Substitutions in a minibinder against a DUF3795 domain-containing protein

The target is a DUF3795 domain-containing protein from Anaerotignum sp.

Target sequence: MKGFVRANQNVGLCGLSCGLCSMKMGGYCPGCGGGEGNQSCAMAKCSMERGNFAYCMECSDYPCEKYKDFDQWDSFITHQNREKDMCRLLELEEEAYTTEIIEKRKLLETLLAECNGGRKKTFYFLAVNLLPVSVIREILE

Starting binder sequence: GLSRLRALRRLLFALRRQFEEYEEEPRRRGPLSRRQRRQFDAIREELDEFEEDVEEALEAFEEAEEAFERAQ

The two are predicted to dock like this:
Amino acid sequence: MKGFVRANQNVGLCGLSCGLCSMKMGGYCPGCGGGEGNQSCAMAKCSMERGNFAYCMECSDYPCEKYKDFDQWDSFITHQNREKDMCRLLELEEEAYTTEIIEKRKLLETLLAECNGGRKKTFYFLAVNLLPVSVIREILE
Amino acid sequence: GLSRLRALRRLLFALRRQFEEYEEEPRRRGPLSRRQRRQFDAIREELDEFEEDVEEALEAFEEAEEAFERAQ
Repeated sequence: MKGFVRANQNVGLCGLSCGLCSMKMGGYCPGCGGGEGNQSCAMAKCSMERGNFAYCMECSDYPCEKYKDFDQWDSFITHQNREKDMCRLLELEEEAYTTEIIEKRKLLETLLAECNGGRKKTFYFLAVNLLPVSVIREILE
Repeated sequence: GLSRLRALRRLLFALRRQFEEYEEEPRRRGPLSRRQRRQFDAIREELDEFEEDVEEALEAFEEAEEAFERAQ
């Protein structure tokens, strides 16, 4: 979105793991707060109006009315852990949580390079988005 | 190799259990939408196919290993 800038594009304003998103990794999306190219987002507009939150959980109204039906309208199954991911971000704080996202991205890249027969890409994206990093690490070590 | 196939089988099992948990959580989020159900069904079908491929590969590898040991 034009004029909407955030420092961390690995984790969206709403808790989505943009660093593990196929659209962002494929260059179709700049990530949340990464500039133009995103579709219009009510949370991004709200953040800009209220003083540019890094995350919606910084707002005293979170989870606000905009989140009431969020999961029902999201078409991507990789987003089903959004709320749990936001909670983990709160528990670990930004730096440690972002480190987990980066580790997951490296494990995903390994899976895509070594185990992908061209038809299993969706499966590996599902795995890194839906499973804890500890589970994936243990399985692949 | 064999270790990679076993790792893939374990990853498949972990992901399938995650899907089972989502199906058991409707009490908190409400029932799955028609779109979500279609998406889950399509992915489950893909998981079934992938699991069958991995199991067939494991069986073939294990049979080849046994045949080699018998020839010793």

Every structure and binding outcome here comes from computation, and none from experiment.

Problem 1. How does Leu11Glu/Gln36Ser, with a substitution in each binder helix, compare with the starting design?

Solution. It ranks far worse, and no reliable bound structure emerges. In the parent, binder Leu11 lies against target Leu111, Ala127 and Ile139, while binder Gln36 hydrogen-bonds to the backbone of target Asp71. Placing a charge on that nonpolar patch is probably costly, though the shorter serine may also contribute. The starting design remains the parent.

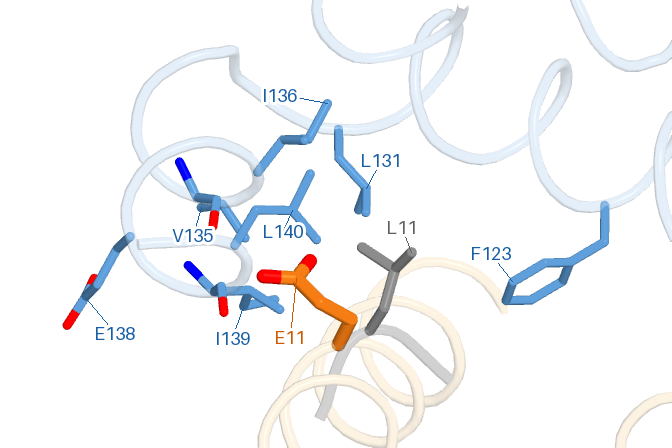
Leu11Glu laid onto the parent's pose near target Phe123, Leu131 and Ile139, with the old side chain gray, the new one orange and target residues blue. Here and below, any dashes link polar atoms that lie close in one sampled model; the description keeps to bonds found in a majority of the models.

Problem 2. What does Tyr22Asn, in the binder's first helix, do to predicted binding?

Solution. Computed binding hardly moves. Tyrosine rests on target Gln80, Asn81 and Leu130 and hydrogen-bonds to Asn81, whereas asparagine only grazes the area. Binder Gln18 picks up contacts with target Leu130 and Leu131, which may offset the loss. The parent stays.

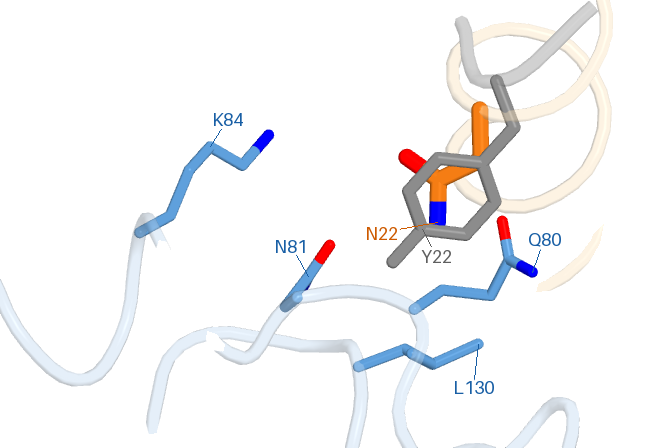
Tyr22Asn beside target Gln80, Asn81, Lys84 and Leu130.

Problem 3. How does the design fare with Leu15Trp, in the same helix?

Solution. It is predicted to bind much more weakly, with no dependable placement on the target, and is dropped. Binder Leu15 sits against target Leu126 and Leu130. Tryptophan is also hydrophobic, so the likely trouble is a ring system too bulky for the space.

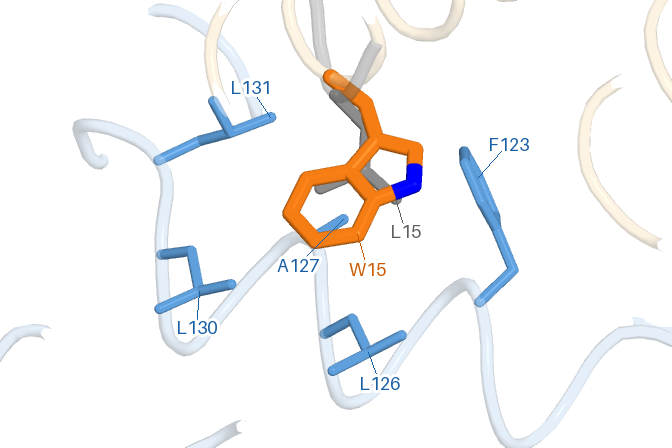
Leu15Trp among target Phe123, Leu126, Ala127, Leu130 and Leu131.

Problem 4. What is the predicted effect of Leu11Phe/Gln36Glu?

Solution. It is strongly negative, and the bound arrangement becomes uncertain. Phenylalanine may crowd the patch that leucine occupies at target Leu111, Ala127 and Ile139. Glutamate lacks the amide hydrogens that let binder Gln36 donate to a backbone oxygen, and it brings negative charge toward target Asp71. Either could be responsible, and neither is kept.

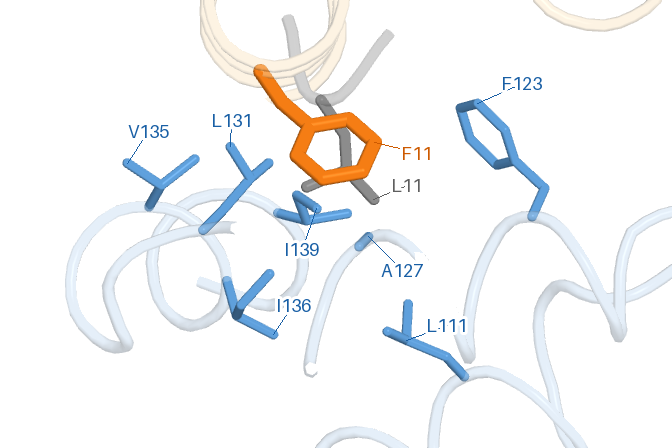
Leu11Phe near target Leu111, Phe123, Ala127 and Ile139.

Problem 5. Where does Phe19Asn, in the first helix, rank against the parent?

Solution. It ranks far better and becomes the new parent. Phenylalanine leans on target Ile77, while asparagine hydrogen-bonds to target Gln80, and the binder shifts its pose. Binder Gln18 gains hydrogen bonds to target Gln80 and Asn81 and touches Leu130. Some contacts go, including the hydrogen bond from binder Tyr22 to target Asn81. A small amide appears to suit this polar loop, although the benefit may come from the whole rearrangement.

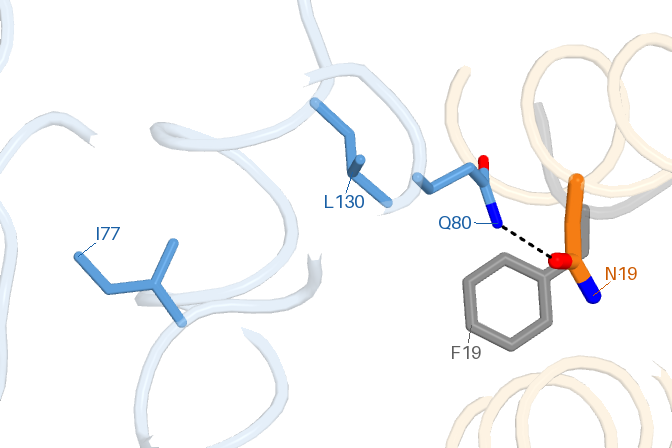
Phe19Asn with target Ile77, Gln80 and Leu130.

Problem 6. What follows from Leu15Gly/Arg29His/Glu49Met, spread over both helices?

Solution. Computed binding goes down sharply, leaving no trustworthy pose, so the parent stands. In the shifted parent, binder Leu15 nestles among target Phe123, Leu126, Ala127, Leu130 and Leu131. Glycine removes that side chain and tends to destabilize helices, making it the main suspect. However, methionine also gives up the salt bridge from binder Glu49 to target Lys120. Binder Arg29 has no lasting contact to lose.

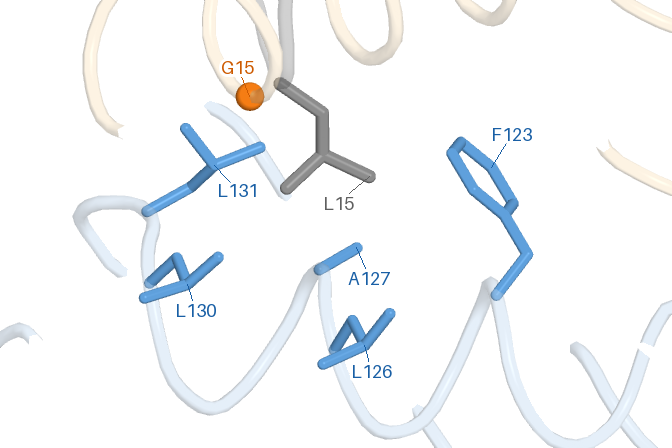
Leu15Gly among target Phe123, Leu126, Ala127, Leu130 and Leu131.

Problem 7. How does Ile43His/Glu46Ile/Asp53Ile, all in the second helix, perform?

Solution. It outperforms the parent in silico, and all three substitutions are carried forward. Binder His43 keeps isoleucine's contact with target Leu126 and adds hydrogen bonds to target Asp74 and Gln80. Binder Ile46 covers target Phe123 and Leu126 as well as Thr122, which glutamate already reached. Binder Ile53 settles against target Lys120, which aspartate only brushed. Polar groups facing the loop and hydrocarbon facing the helix plausibly explain the gain, but the individual shares are unknown.

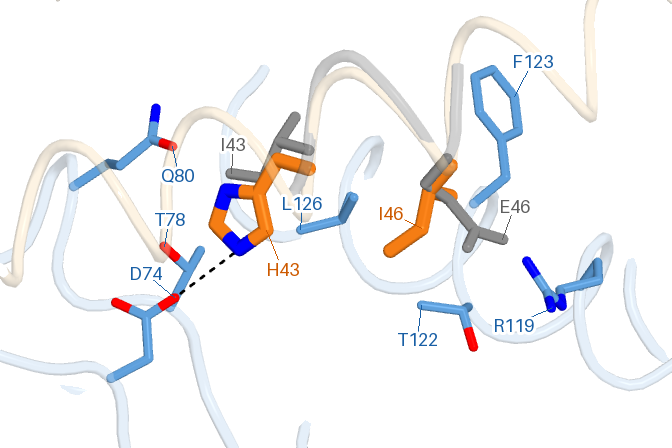
Ile43His/Glu46Ile with target Asp74, Gln80, Thr122, Phe123 and Leu126.

Problem 8. What happens with Pro26Ala/Ala57Glu, one in each helix?

Solution. This design is predicted to bind more tightly and takes over as parent. Binder Glu57 forms a salt bridge with target Lys120, where alanine made no regular contact. Position 26 stays clear of the target, though replacing proline may steady the helix. Elsewhere, binder His43 adds a hydrogen bond to target Thr78, and binder Gln18 lets go of target Asn81 and Leu130. The charge pair is an appealing explanation, but it is not tested alone.

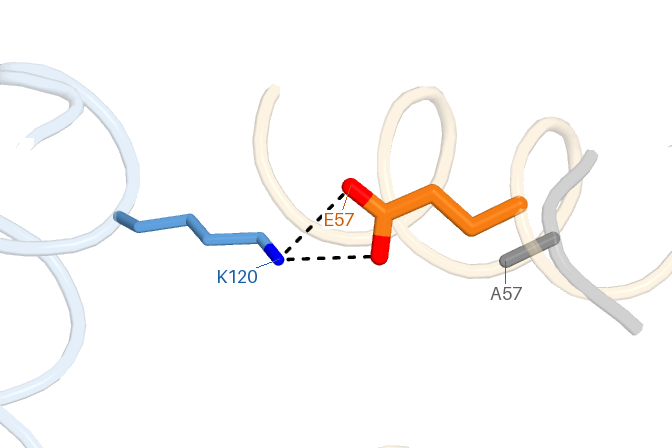
Ala57Glu beside target Lys120.

Problem 9. Does computed binding go up or down with Glu25Trp/His43Leu?

Solution. It goes down a long way, and the pair is discarded. Binder Glu25 had a salt bridge to target Lys84, while tryptophan finds no stable partner. Binder Leu43 touches target Ile77 and Leu126 but cannot make histidine's hydrogen bonds to Asp74, Thr78 and Gln80. Both substitutions remove polar pairings, so either or both may account for the fall.

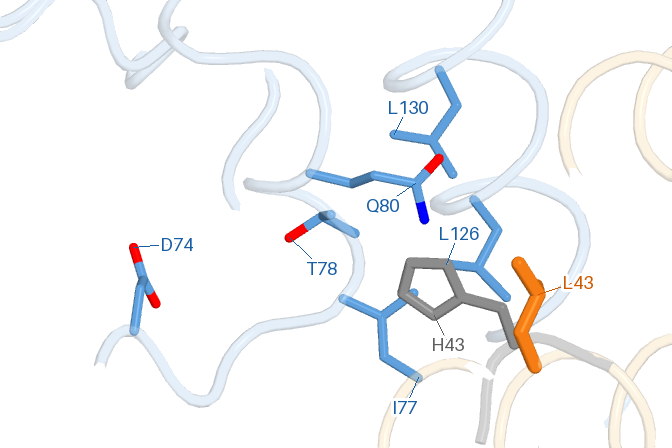
His43Leu near target Asp74, Ile77, Thr78, Gln80 and Leu126.

Problem 10. What does Leu15Val do in the first helix?

Solution. The predicted effect is neutral, and the parent keeps leucine. Valine loses target Leu130 but still meets Phe123, Leu126, Ala127 and Leu131. Together with the tryptophan and glycine designs, this suggests that the site suits a medium-sized aliphatic side chain, with room for modest trimming.

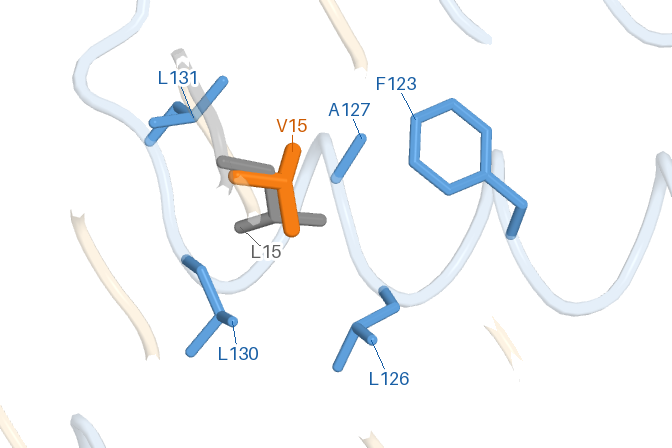
Leu15Val among target Phe123, Leu126, Ala127, Leu130 and Leu131.

Problem 11. How does Leu12Phe/Tyr22Asp/Phe50Ala, across both helices, compare?

Solution. It underperforms in silico and is set aside. Binder position 12 touches target Phe123 with either residue. Binder Asp22 trades tyrosine's contacts with target Gln80, Asn81 and Lys84 for a hydrogen bond to Gln80. Binder Ala50 keeps target Phe123 but loses the ring's reach to Lys120 and Tyr124. That loss is a plausible cause, since position 22 accepted a smaller residue earlier, but aspartate's charge or the added bulk at 12 could also matter.

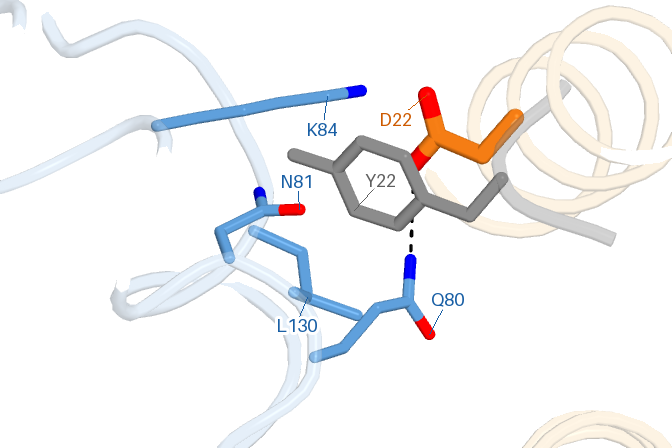
Tyr22Asp beside target Gln80, Asn81, Lys84 and Leu130.

Problem 12. What does Arg29His, near the end of the first helix, do by itself?

Solution. The design ranks level with the parent, which is retained. Neither side chain holds a persistent contact with the target. This suggests that the fall in design 6 came from Leu15Gly, Glu49Met or both.

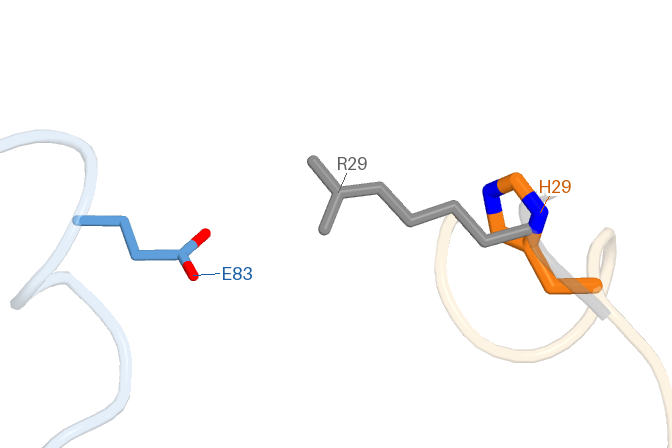
Arg29His with target Glu83.

Problem 13. What is the result of Ser3Pro/Glu49Asp/Ala67Arg?

Solution. Predicted binding is essentially unchanged, and nothing is adopted. Binder positions 3 and 67, near the chain ends, do not engage the target before or after. In the second helix, Asp49 preserves glutamate's packing and salt bridge with target Arg119, so a shorter acid seems sufficient.

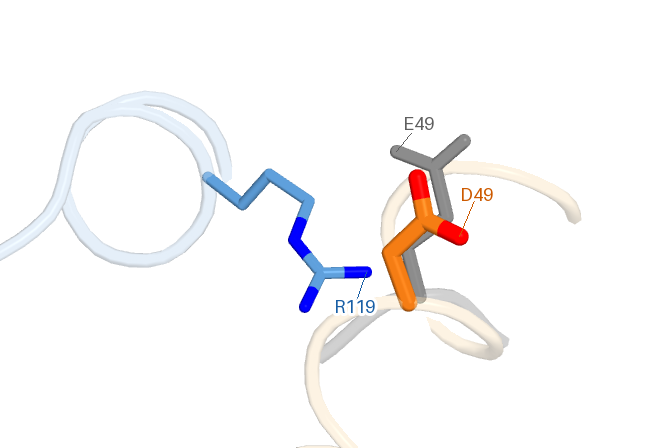
Glu49Asp beside target Arg119.

Problem 14. How does Arg10Glu/Arg35Met, one in each helix, affect the ranking?

Solution. It makes no clear difference, and the parent carries on. Binder position 10 still lies against target Ile139, and position 35 against target Gln72 and Trp73. These contacts probably use the arginines' hydrocarbon stems more than their charges, which would explain why glutamate and methionine can stand in.

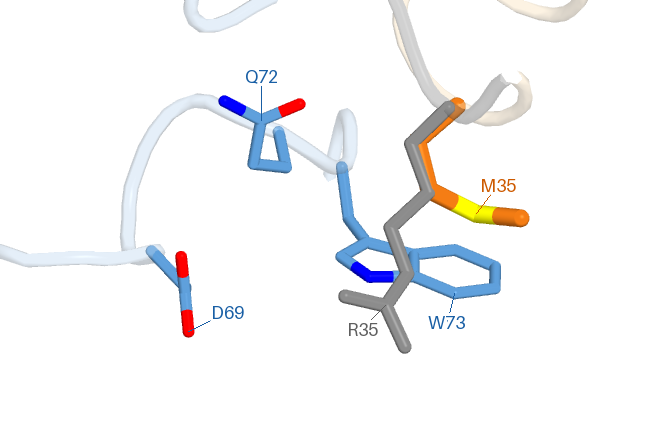
Arg35Met near target Asp69, Gln72 and Trp73.

Problem 15. What is predicted for Leu11Asn/Tyr22Glu/Ser33Ala, in the first helix and the connecting loop?

Solution. The design ranks far worse, yields no credible complex and is dropped. Asparagine puts a polar group where binder Leu11 meets target Phe123, Ala127 and Ile139. Glutamate replaces the ring lying on target Gln80, Asn81 and Lys84, and alanine removes the hydroxyl of binder Ser33, which hydrogen-bonds to target Gln72. Every design replacing Leu11 has fallen sharply, which points to that position, though each carries other substitutions too.

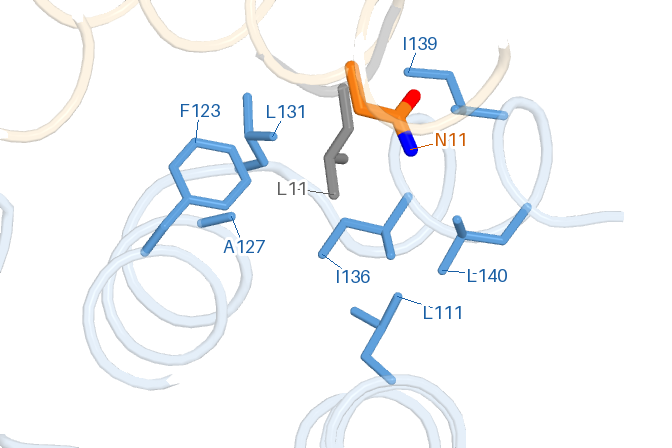
Leu11Asn laid onto the parent's pose near target Phe123, Ala127 and Ile139.

Problem 16. How does Gln39Asn, in the second helix, fare?

Solution. Computed binding holds about steady, so glutamine stays. Binder Gln39 hydrogen-bonds to target Asp74 and the backbone of Asp71. Asparagine keeps the Asp74 bond, switches to the backbone of Asp74 and touches target Trp73, while binder Arg35 loses target Gln72. The loop apparently offers partners for either amide.

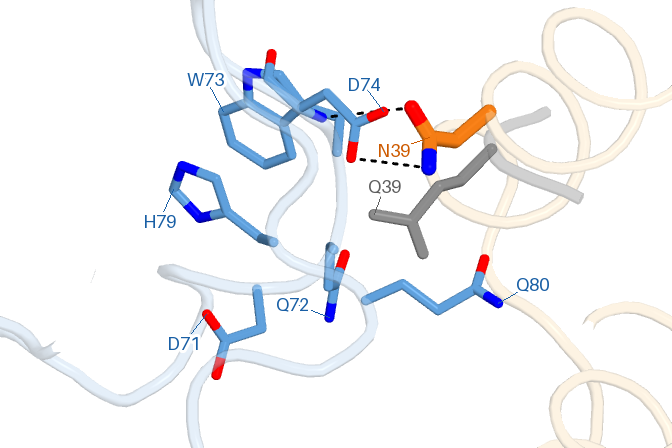
Gln39Asn near target Asp71, Gln72, Trp73 and Asp74.

The best design overall is design 8, carrying Phe19Asn/Pro26Ala/Ile43His/Glu46Ile/Asp53Ile/Ala57Glu. It ranks far better than the start, and its interface is predicted with confidence.

Final binder sequence: GLSRLRALRRLLFALRRQNEEYEEEARRRGPLSRRQRRQFDAHREILDEFEEIVEEELEAFEEAEEAFERAQ

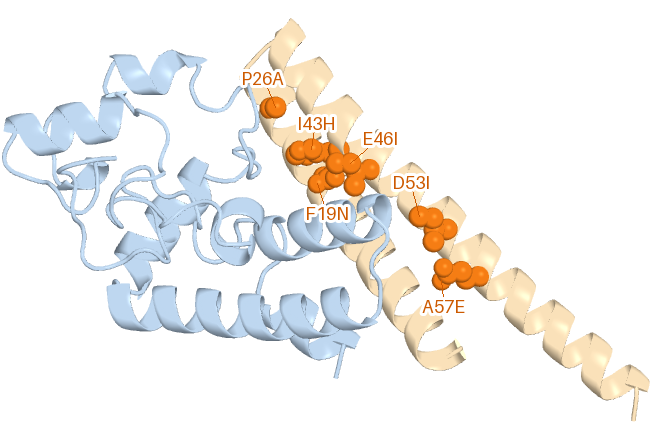
The whole final complex, with the target pale blue, the binder pale orange and the side chains that differ from the start as orange spheres.

The predictions favor a hydrophobic center on the target helix bearing Phe123, Leu126 and Ala127. Binder position 15 needs a medium aliphatic residue, leucine or valine, and Leu11, which also reaches target Ile139, is best left in place. Ile46, Phe50 and Ile53 extend this cover toward target Lys120, although their support comes from combined substitutions.

Toward the target's loop from Asp71 to Asn81, the predictions favor polar side chains. Asparagine in place of phenylalanine at binder position 19 gives the clearest single gain, even though it holds no steady contact in the final model. Histidine at 43 supplies hydrogen bonds, as does either amide at 39. Around the edge, binder acids at 25, 49 and 57 pair with target Lys84, Arg119 and Lys120, respectively. Binder positions 3, 10, 29, 35 and 67 tolerate the replacements tried.

The predictions argue against tryptophan at 15 and, less directly, against glycine there, polar or aromatic residues at 11, shrinking Phe50, and exchanging the polar pairings at 25 and 43 for hydrophobic side chains.